Client: The target is the Lrp/AsnC ligand binding domain-containing protein from Kribbella.

Target sequence: MGTVSTSTRLRSAGRPVAAWVRLRPGPNQIPKIVALAERTPEVVECHRISGEDCFLIRVQVAEIAALETVLDNFQVHGQTTSSFVVSTPVPPRSVPLSAG

Starting nanobody, numbered sequentially along the chain: QVKLQESGGGLVQPGGSLRLSCASSVPVSSINAMGWYRQAPGKQRELVAGILKSGMPMYADSVKGRFTISRDDAKNTVFLQMNSLTTEDTAVYYCNANLIVGGEIYSYWGQGTQVTVSS

Backbone model:
């Protein structure tokens, strides 16, 4: 009978696991969220946006397990809703300029 | 060392459902995160669902509302319930587990189970 085997793998060199985190701040939490985002190296973007979920935060990590600590740290400041990034069909890019 | 065994793949018509299982050689309650990746021919492997140690699920937007990840500690198994399947869901599905030991993350993979959605 064939048994499907697992493999042991140490962490990868890059950060292929990406998530968008929407955060609805608790009362008086906005300055604390900004400070946390600034000091969290896994956070690669943090935007204030309009609406009830007024933070949009991009997190990049090596493995799914590394997300938990990052998410736990933000969750003390409000409610989060997170989604994995599956692909980036248009990577961030500069707006083309005319020559001259 | 964590051994993972996927099952539940197969052939299904569009609109149908499948339930994938991933049995673990160690208690799933002790694993820091588990997830399901998939890889279609000619495409990169993509993460579609994960579950944290706390039980918090996360999904790719393309499967939200159709797929549900869950963990059954008594059966030592993580499940992926897949509903409203389309041909774009055709892929080999791989179970993944992350274990943190001594501050290092170890990643373990199953061998995969084929899901084919075809009319």
């Amino acid at each position: 009978m064939g048994t499907v085997s697992t493999s042991t793998r140490l962490r990868s060199a890059g950060r292929p696991v990406a998530a968008w985190v929407r955060l609805r701040p608790g009362p008086n939490q906005i300055p604390k969220i900004v400070a946390l985002a600034e000091r969290t190296p896994e956070v690669v973007e943090c935007h204030r946006i309009s609406g009830e979920d007024c933070f949009l935060i991009r997190v990049q990590v090596a493995e799914i397990a590394a997300l938990e600590t990052v998410l736990d740290n933000f969750q003390v400041h409000g409610q989060t809703t997170s989604s994995f990034v599956v692909s980036t069909p248009v990577p961030p890019r500069s707006v083309p300029l005319s020559a001259g | 060392q964590v051994k993972l065994q996927e099952s539940g793949g197969g052939l299904v018509q569009p609109g149908g459902s499948l339930r994938l299982s991933c049995a673990s050689s160690v208690p799933v309650s002790s694993i820091n995160a588990m997830g399901w990746y998939r890889q279609a021919p000619g495409k990169q492997r993509e993460l579609v669902a994960g579950i944290l140690k706390s039980g918090m699920p996360m999904y790719a937007d393309s499967v939200k509302g159709r797929f549900t990840i869950s963990r059954d500690d008594a059966k030592n198994t993580v499940f992926l319930q897949m509903n409203s399947l389309t041909t774009e869901d055709t892929a080999v599905y791989y179970c993944n587990a992350n274990l943190i030991v001594g501050g290092e993350i170890y990643s373990y993979w199953g061998q995969g189970t084929q899901v084919t959605v075809s009319s």

Consultant: Every structure and binding outcome here is predicted, not measured.

Client: What do the binder swaps Asn98Leu and Tyr108Asn do to affinity?

Consultant: They reduce it sharply in the prediction. Asn98, in CDR3, hydrogen-bonds to target Glu63 and the backbone of target Ile64 and Ala65, which leucine's side chain cannot do. Tyr108 only grazes the target. No reliable complex emerges, so blaming the lost bonds is an inference.

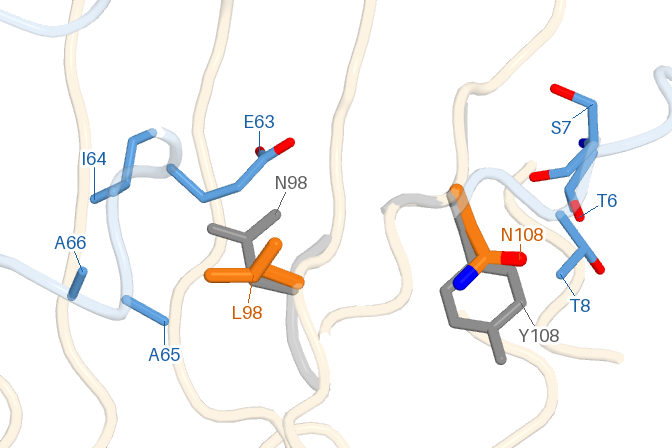
Asn98Leu and Tyr108Asn overlaid near target Glu63 to Ala66 and Thr6 to Thr8, with old side chains gray, new ones orange and target residues blue. In every panel, a dashed line is a polar contact in that particular model; some don't hold up in repeat predictions, and the text doesn't count them.

Client: How's binding affected by Gly50Met with Tyr106Leu?

Consultant: Very negatively, the prediction says. Gly50, in CDR2, lies near target Phe84, where methionine may not fit. Tyr106 brushes target Thr8 and Arg9, and either swap could be responsible.

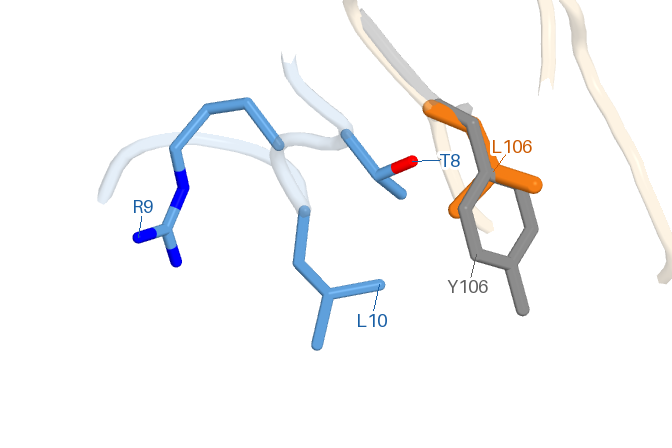
Tyr106Leu overlaid beside target Thr8, Arg9 and Leu10.

Client: Do Asn32Arg and Tyr108Val impair binding?

Consultant: Yes, predicted binding is badly impaired. Asn32, in CDR1, hardly meets target Ala65 and Glu68, and Tyr108 is also peripheral. Such light contacts don't explain the drop.

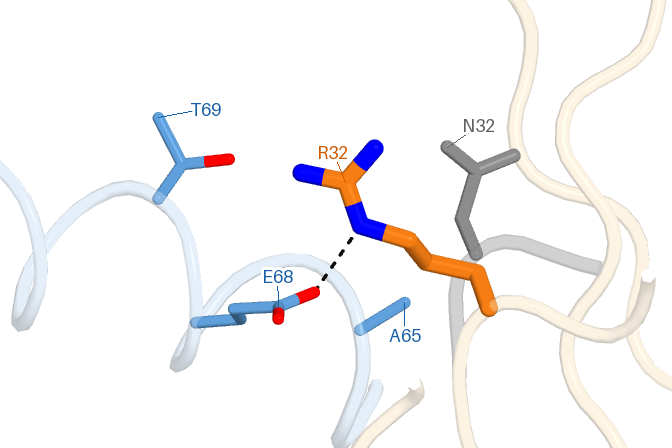
Asn32Arg near target Ala65, Glu68 and Thr69.

Client: What do Met58Ile, Asn96Lys and Tyr106Phe do to affinity?

Consultant: They lower predicted affinity. Met58, in CDR2, rests against target Leu67, Ser82 and Phe84, while Asn96, in CDR3, skims target Glu63 and Ile64. This candidate has no dependable pose, leaving the cause open.

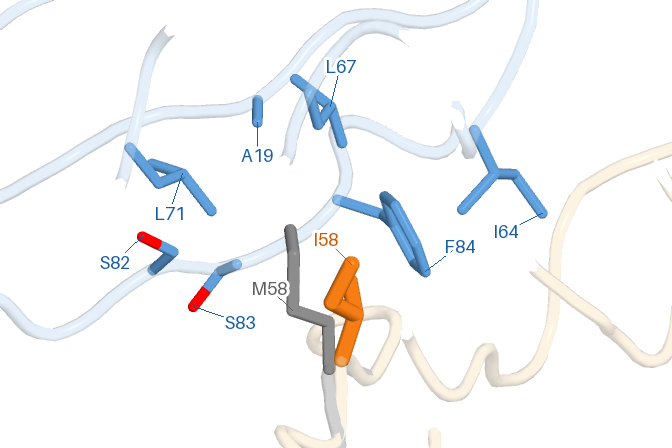
Met58Ile overlaid among target Leu67, Ser82 and Phe84.

Client: How's binding affected by Lys53Gln and Ser54Leu?

Consultant: Negatively, as modelled. Both CDR2 residues sit by target Glu68, which Ser54 hydrogen-bonds through the backbone. Removing a positive charge and adding a greasy side chain may suit that acidic neighbour poorly.

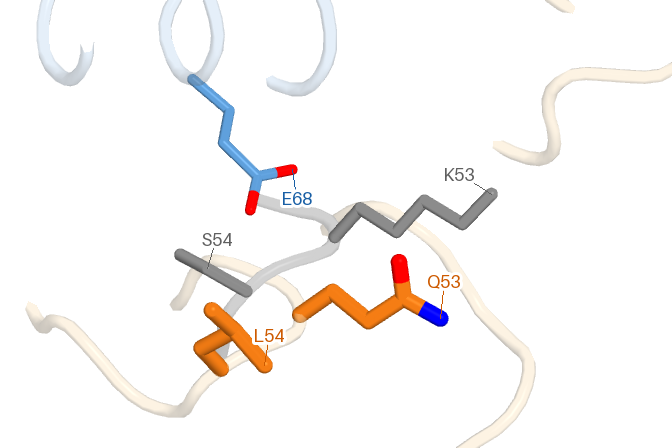
Ser54Leu and Lys53Gln beside target Glu68.

Client: Do Gly35Tyr, Leu52Ile and Tyr108His impair binding?

Consultant: Yes, severely in the prediction. Gly35 lies near target Ile64, and Leu52 leans on target Glu68. A ring replacing glycine could crowd the interface, though three simultaneous swaps leave that uncertain.

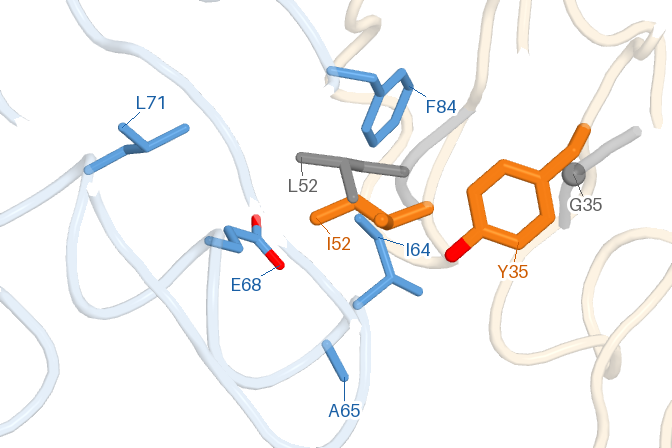
Leu52Ile and Gly35Tyr near target Ile64, Glu68 and Phe84.

Client: What happens to affinity with Asn32Phe, Asn98Thr and Glu104Gln?

Consultant: It is predicted to fall steeply. Asn32 and Glu104 contribute little direct contact. Threonine is polar, but shorter than Asn98 and branched, so it may miss the hydrogen bonds around target Glu63.

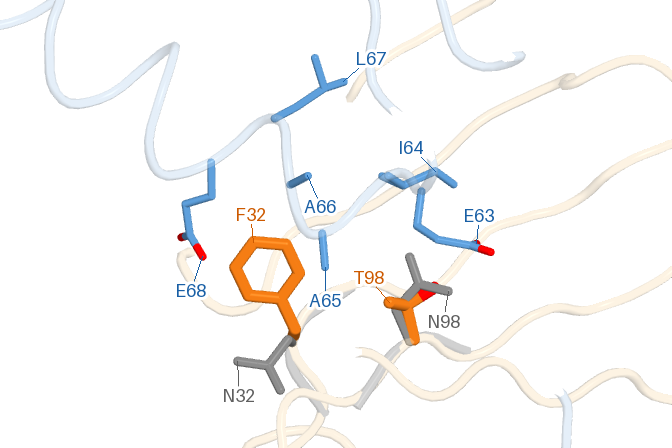
Asn98Thr and Asn32Phe overlaid beside target Glu63 to Glu68.

Client: How does binding respond to Leu52Pro with Asn98Ser?

Consultant: Very poorly, by prediction. Serine lacks Asn98's reach and its amide, while proline could distort CDR2 beside target Glu68. Every Asn98 replacement so far has fared badly, though always alongside other swaps.

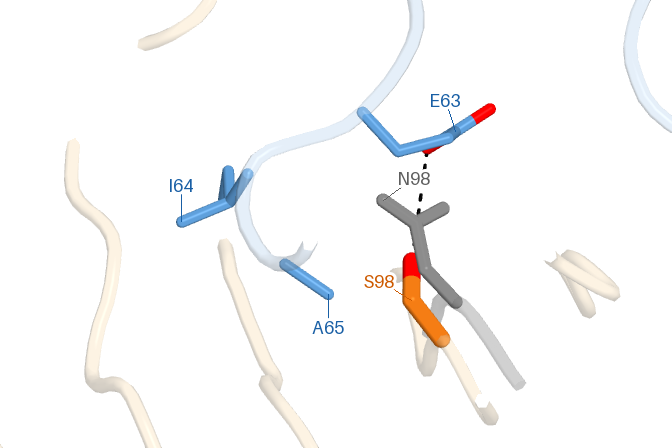
Asn98Ser beside target Glu63, Ile64 and Ala65.

Client: Do Gly35Leu and Gly50Ile impair binding?

Consultant: Yes, a large loss is predicted. These glycines face target Ile64 and Phe84, respectively. Having no side chain may be their contribution, since it leaves room for the target's hydrophobic groups.

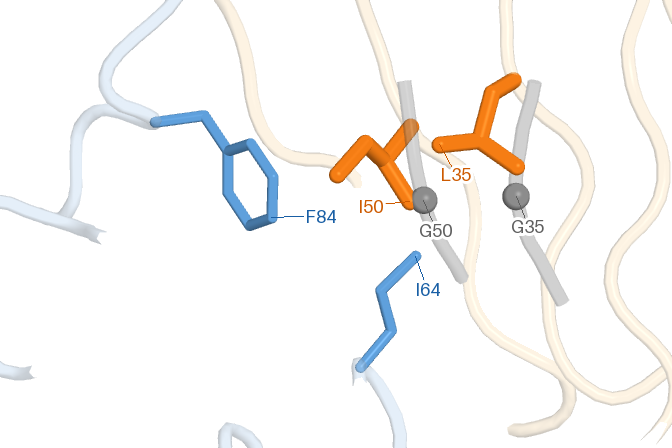
Gly50Ile and Gly35Leu facing target Ile64 and Phe84.

Client: What do Met58Phe and Tyr106Asp do to affinity?

Consultant: They cut predicted affinity heavily. A rigid ring may not settle where flexible Met58 meets target Leu67 and Phe84. Aspartate also removes the aromatic surface near target Thr8 and Arg9, so the cause is ambiguous.

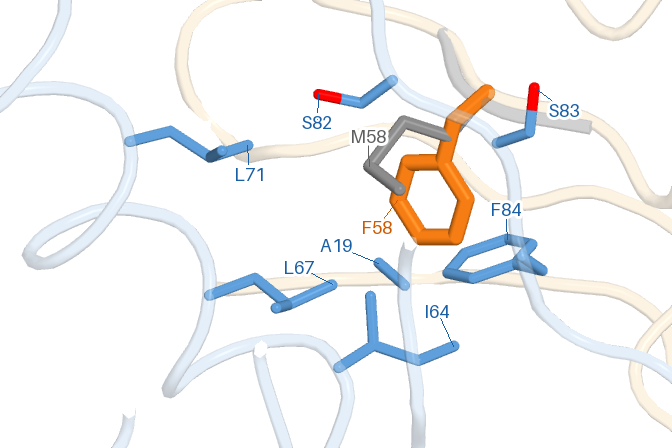
Met58Phe overlaid among target Leu67, Ser82 and Phe84.

Client: How's binding affected by Ser107Glu and Tyr108Gln?

Consultant: The predicted effect is strongly negative. Ser107, in CDR3, hydrogen-bonds to target Glu63, and glutamate would plausibly trade that bond for repulsion. Tyr108 has only glancing contact with target Thr6 and Ser7 to lose.

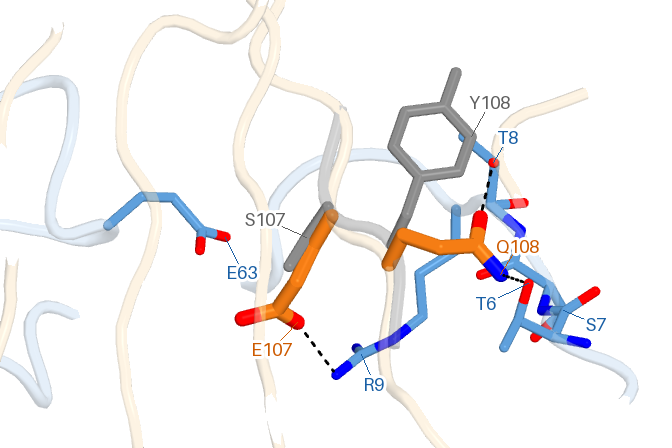
Ser107Glu and Tyr108Gln near target Glu63 and Thr6 to Arg9.

Client: Do Ala33Leu, Ser54Gly and Ser107Thr impair binding?

Consultant: Yes, greatly, according to the prediction. Ala33 nestles against target Ile64 and Ala65, where leucine may be too large. Glycine could loosen CDR2 by target Glu68, and threonine adds bulk by target Glu63. The starting nanobody remains the best design so far.

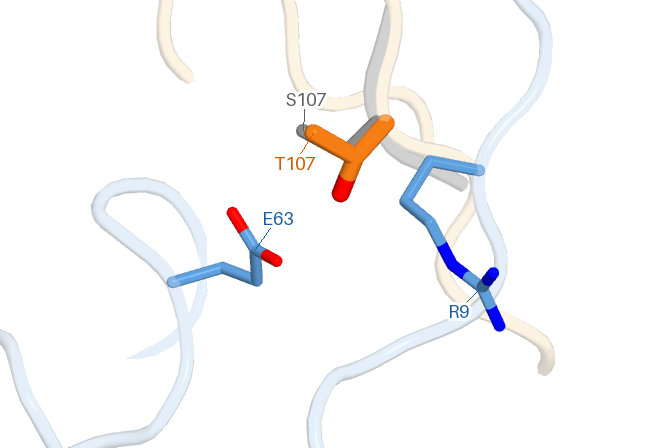
Ser107Thr overlaid near target Arg9 and Glu63.

Client: What do Met56Arg, Glu104Arg and Tyr108Gln do to affinity?

Consultant: They raise predicted affinity greatly, making this the best design so far. Met56, in CDR2, lies against target Leu71. Arginine keeps that contact with its long stem, while its charged tip adds a salt bridge to target Asp72 and a hydrogen bond to target Gln75. Binder Lys53 also gains a backbone hydrogen bond to target Glu68.

Neither Arg104 nor Gln108 contacts the target steadily, so Arg56 is the likeliest contributor, although it isn't isolated. Gln108's presence here also points toward Ser107Glu as the earlier problem.

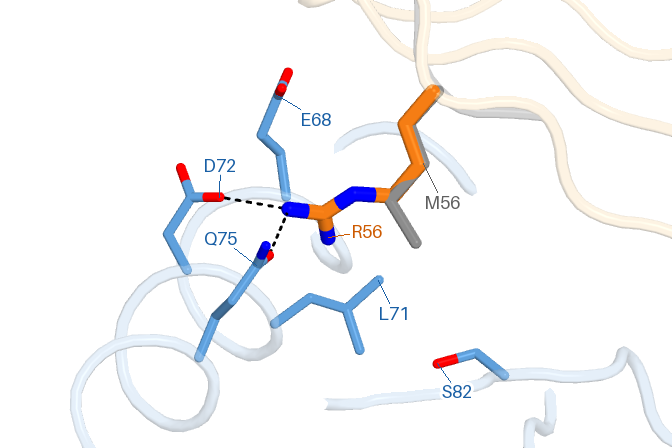
Met56Arg beside target Leu71, Asp72 and Gln75.

Client: Building on that design, how's binding affected by Gly50Thr and Tyr59Ile?

Consultant: Very negatively, in the prediction. Tyr59 pairs its backbone with target Phe84, which isoleucine could in principle do too. Threonine, however, again fills the space at Gly50, so crowding is my guess.

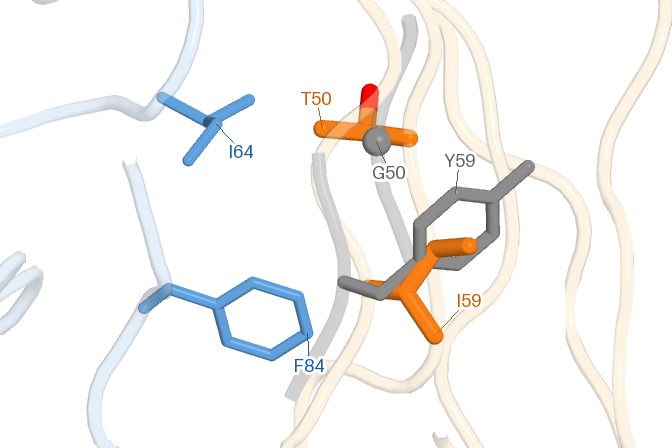
Tyr59Ile and Gly50Thr near target Ile64 and Phe84.

Client: Do Gly103Asp and Tyr106Phe impair binding?

Consultant: No, predicted binding improves, and both are carried forward. Neither CDR3 position has steady target contact in the preceding best design. Now Asp103 forms a salt bridge with target Arg9 and a backbone hydrogen bond with target Leu10, while Phe106 rests on target Ser7.

Binder Ile105 also pairs its backbone with target Thr8 and touches target Leu10. The loop seems to lie along this stretch like a neighbouring strand, which may outweigh bringing binder Arg104 near the like-charged target Arg9.

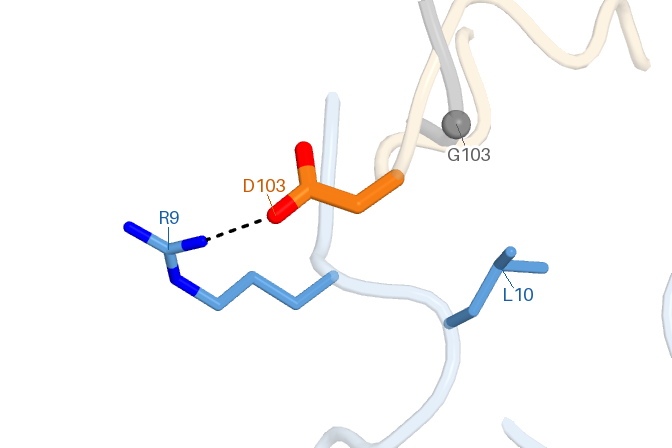
Gly103Asp beside target Arg9 and Leu10, with the old binder laid onto the new pose.

Client: What do Arg56Lys and Met58Glu do to affinity?

Consultant: They reduce it drastically, as modelled, and no trustworthy pose remains. Lysine keeps the charge but may not span target Asp72 and Gln75 as arginine does. Glutamate puts a charge against hydrophobic target Leu67 and Phe84, probably a costly placement.

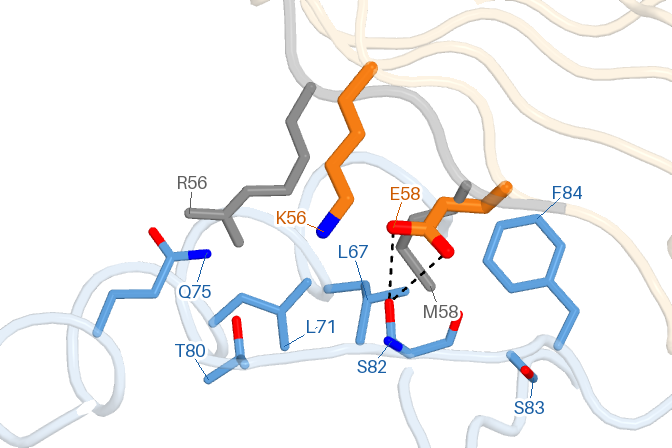
Met58Glu and Arg56Lys near target Leu67, Leu71, Gln75 and Phe84.

Client: How's binding affected by Met58Ile and Asn96Lys on the best design so far?

Consultant: Positively, the prediction says, so both stay. Lys96 turns a faint contact into a salt bridge with target Glu63. Ile58 gives up target Leu67 but lies against target Ser82, Ser83 and Phe84. Binder Trp109 loses a backbone hydrogen bond to target Val4.

These same swaps, with Tyr106Phe, lower predicted binding in the starting nanobody. Their value therefore seems to depend on the other changes, perhaps because those anchor the pose.

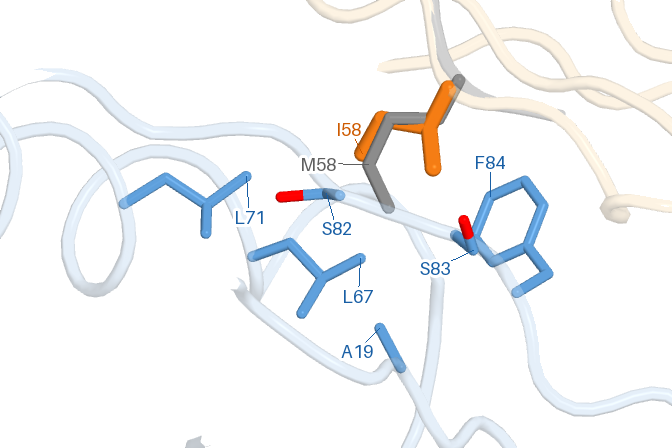
Met58Ile beside target Leu67, Ser82, Ser83 and Phe84.

Client: Which design is best overall?

Consultant: That candidate, which carries Met56Arg, Met58Ile, Asn96Lys, Gly103Asp, Glu104Arg, Tyr106Phe and Tyr108Gln. It is predicted to bind far better than the start, with a confidently modelled interface.

Its sequence is: QVKLQESGGGLVQPGGSLRLSCASSVPVSSINAMGWYRQAPGKQRELVAGILKSGRPIYADSVKGRFTISRDDAKNTVFLQMNSLTTEDTAVYYCKANLIVGDRIFSQWGQGTQVTVSS

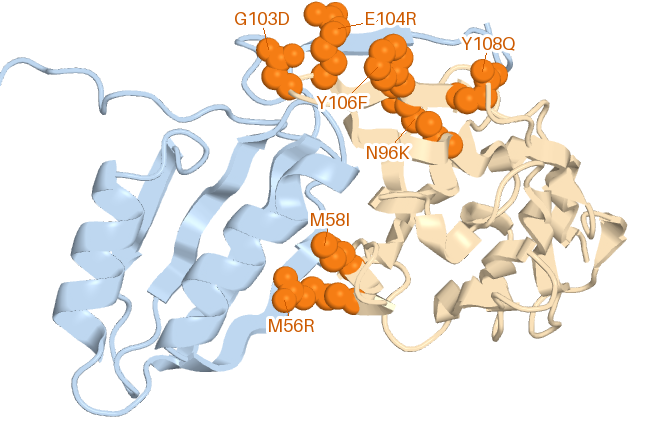
The whole final complex, with the target pale blue, the binder pale orange and side chains that differ from the start as orange spheres.

Client: So what does this target want from a binder?

Consultant: The predictions favor polar or positive partners for its acidic residues. Binder Lys96, Asn98 and Ser107 surround target Glu63, Lys53 and Ser54 meet target Glu68, and Arg56 reaches target Asp72 and Gln75.

Around target Ile64 and Phe84, they favor hydrophobic contact from binder Tyr37, Leu47, Leu52 and Ile58, with Ala33, Gly35 and Gly50 staying small. Binder Tyr59 pairs its backbone with target Phe84, and framework Asp61 and Lys64 hydrogen-bond to target Ser83. Along target Thr6 to Leu10, they favor backbone pairing from CDR3, with an acid at binder position 103 facing target Arg9.

They argue against enlarging those small residues, replacing Asn98, or putting an acid at binder position 58 or 107. Since swaps always come in groups here, each of these preferences remains an inference.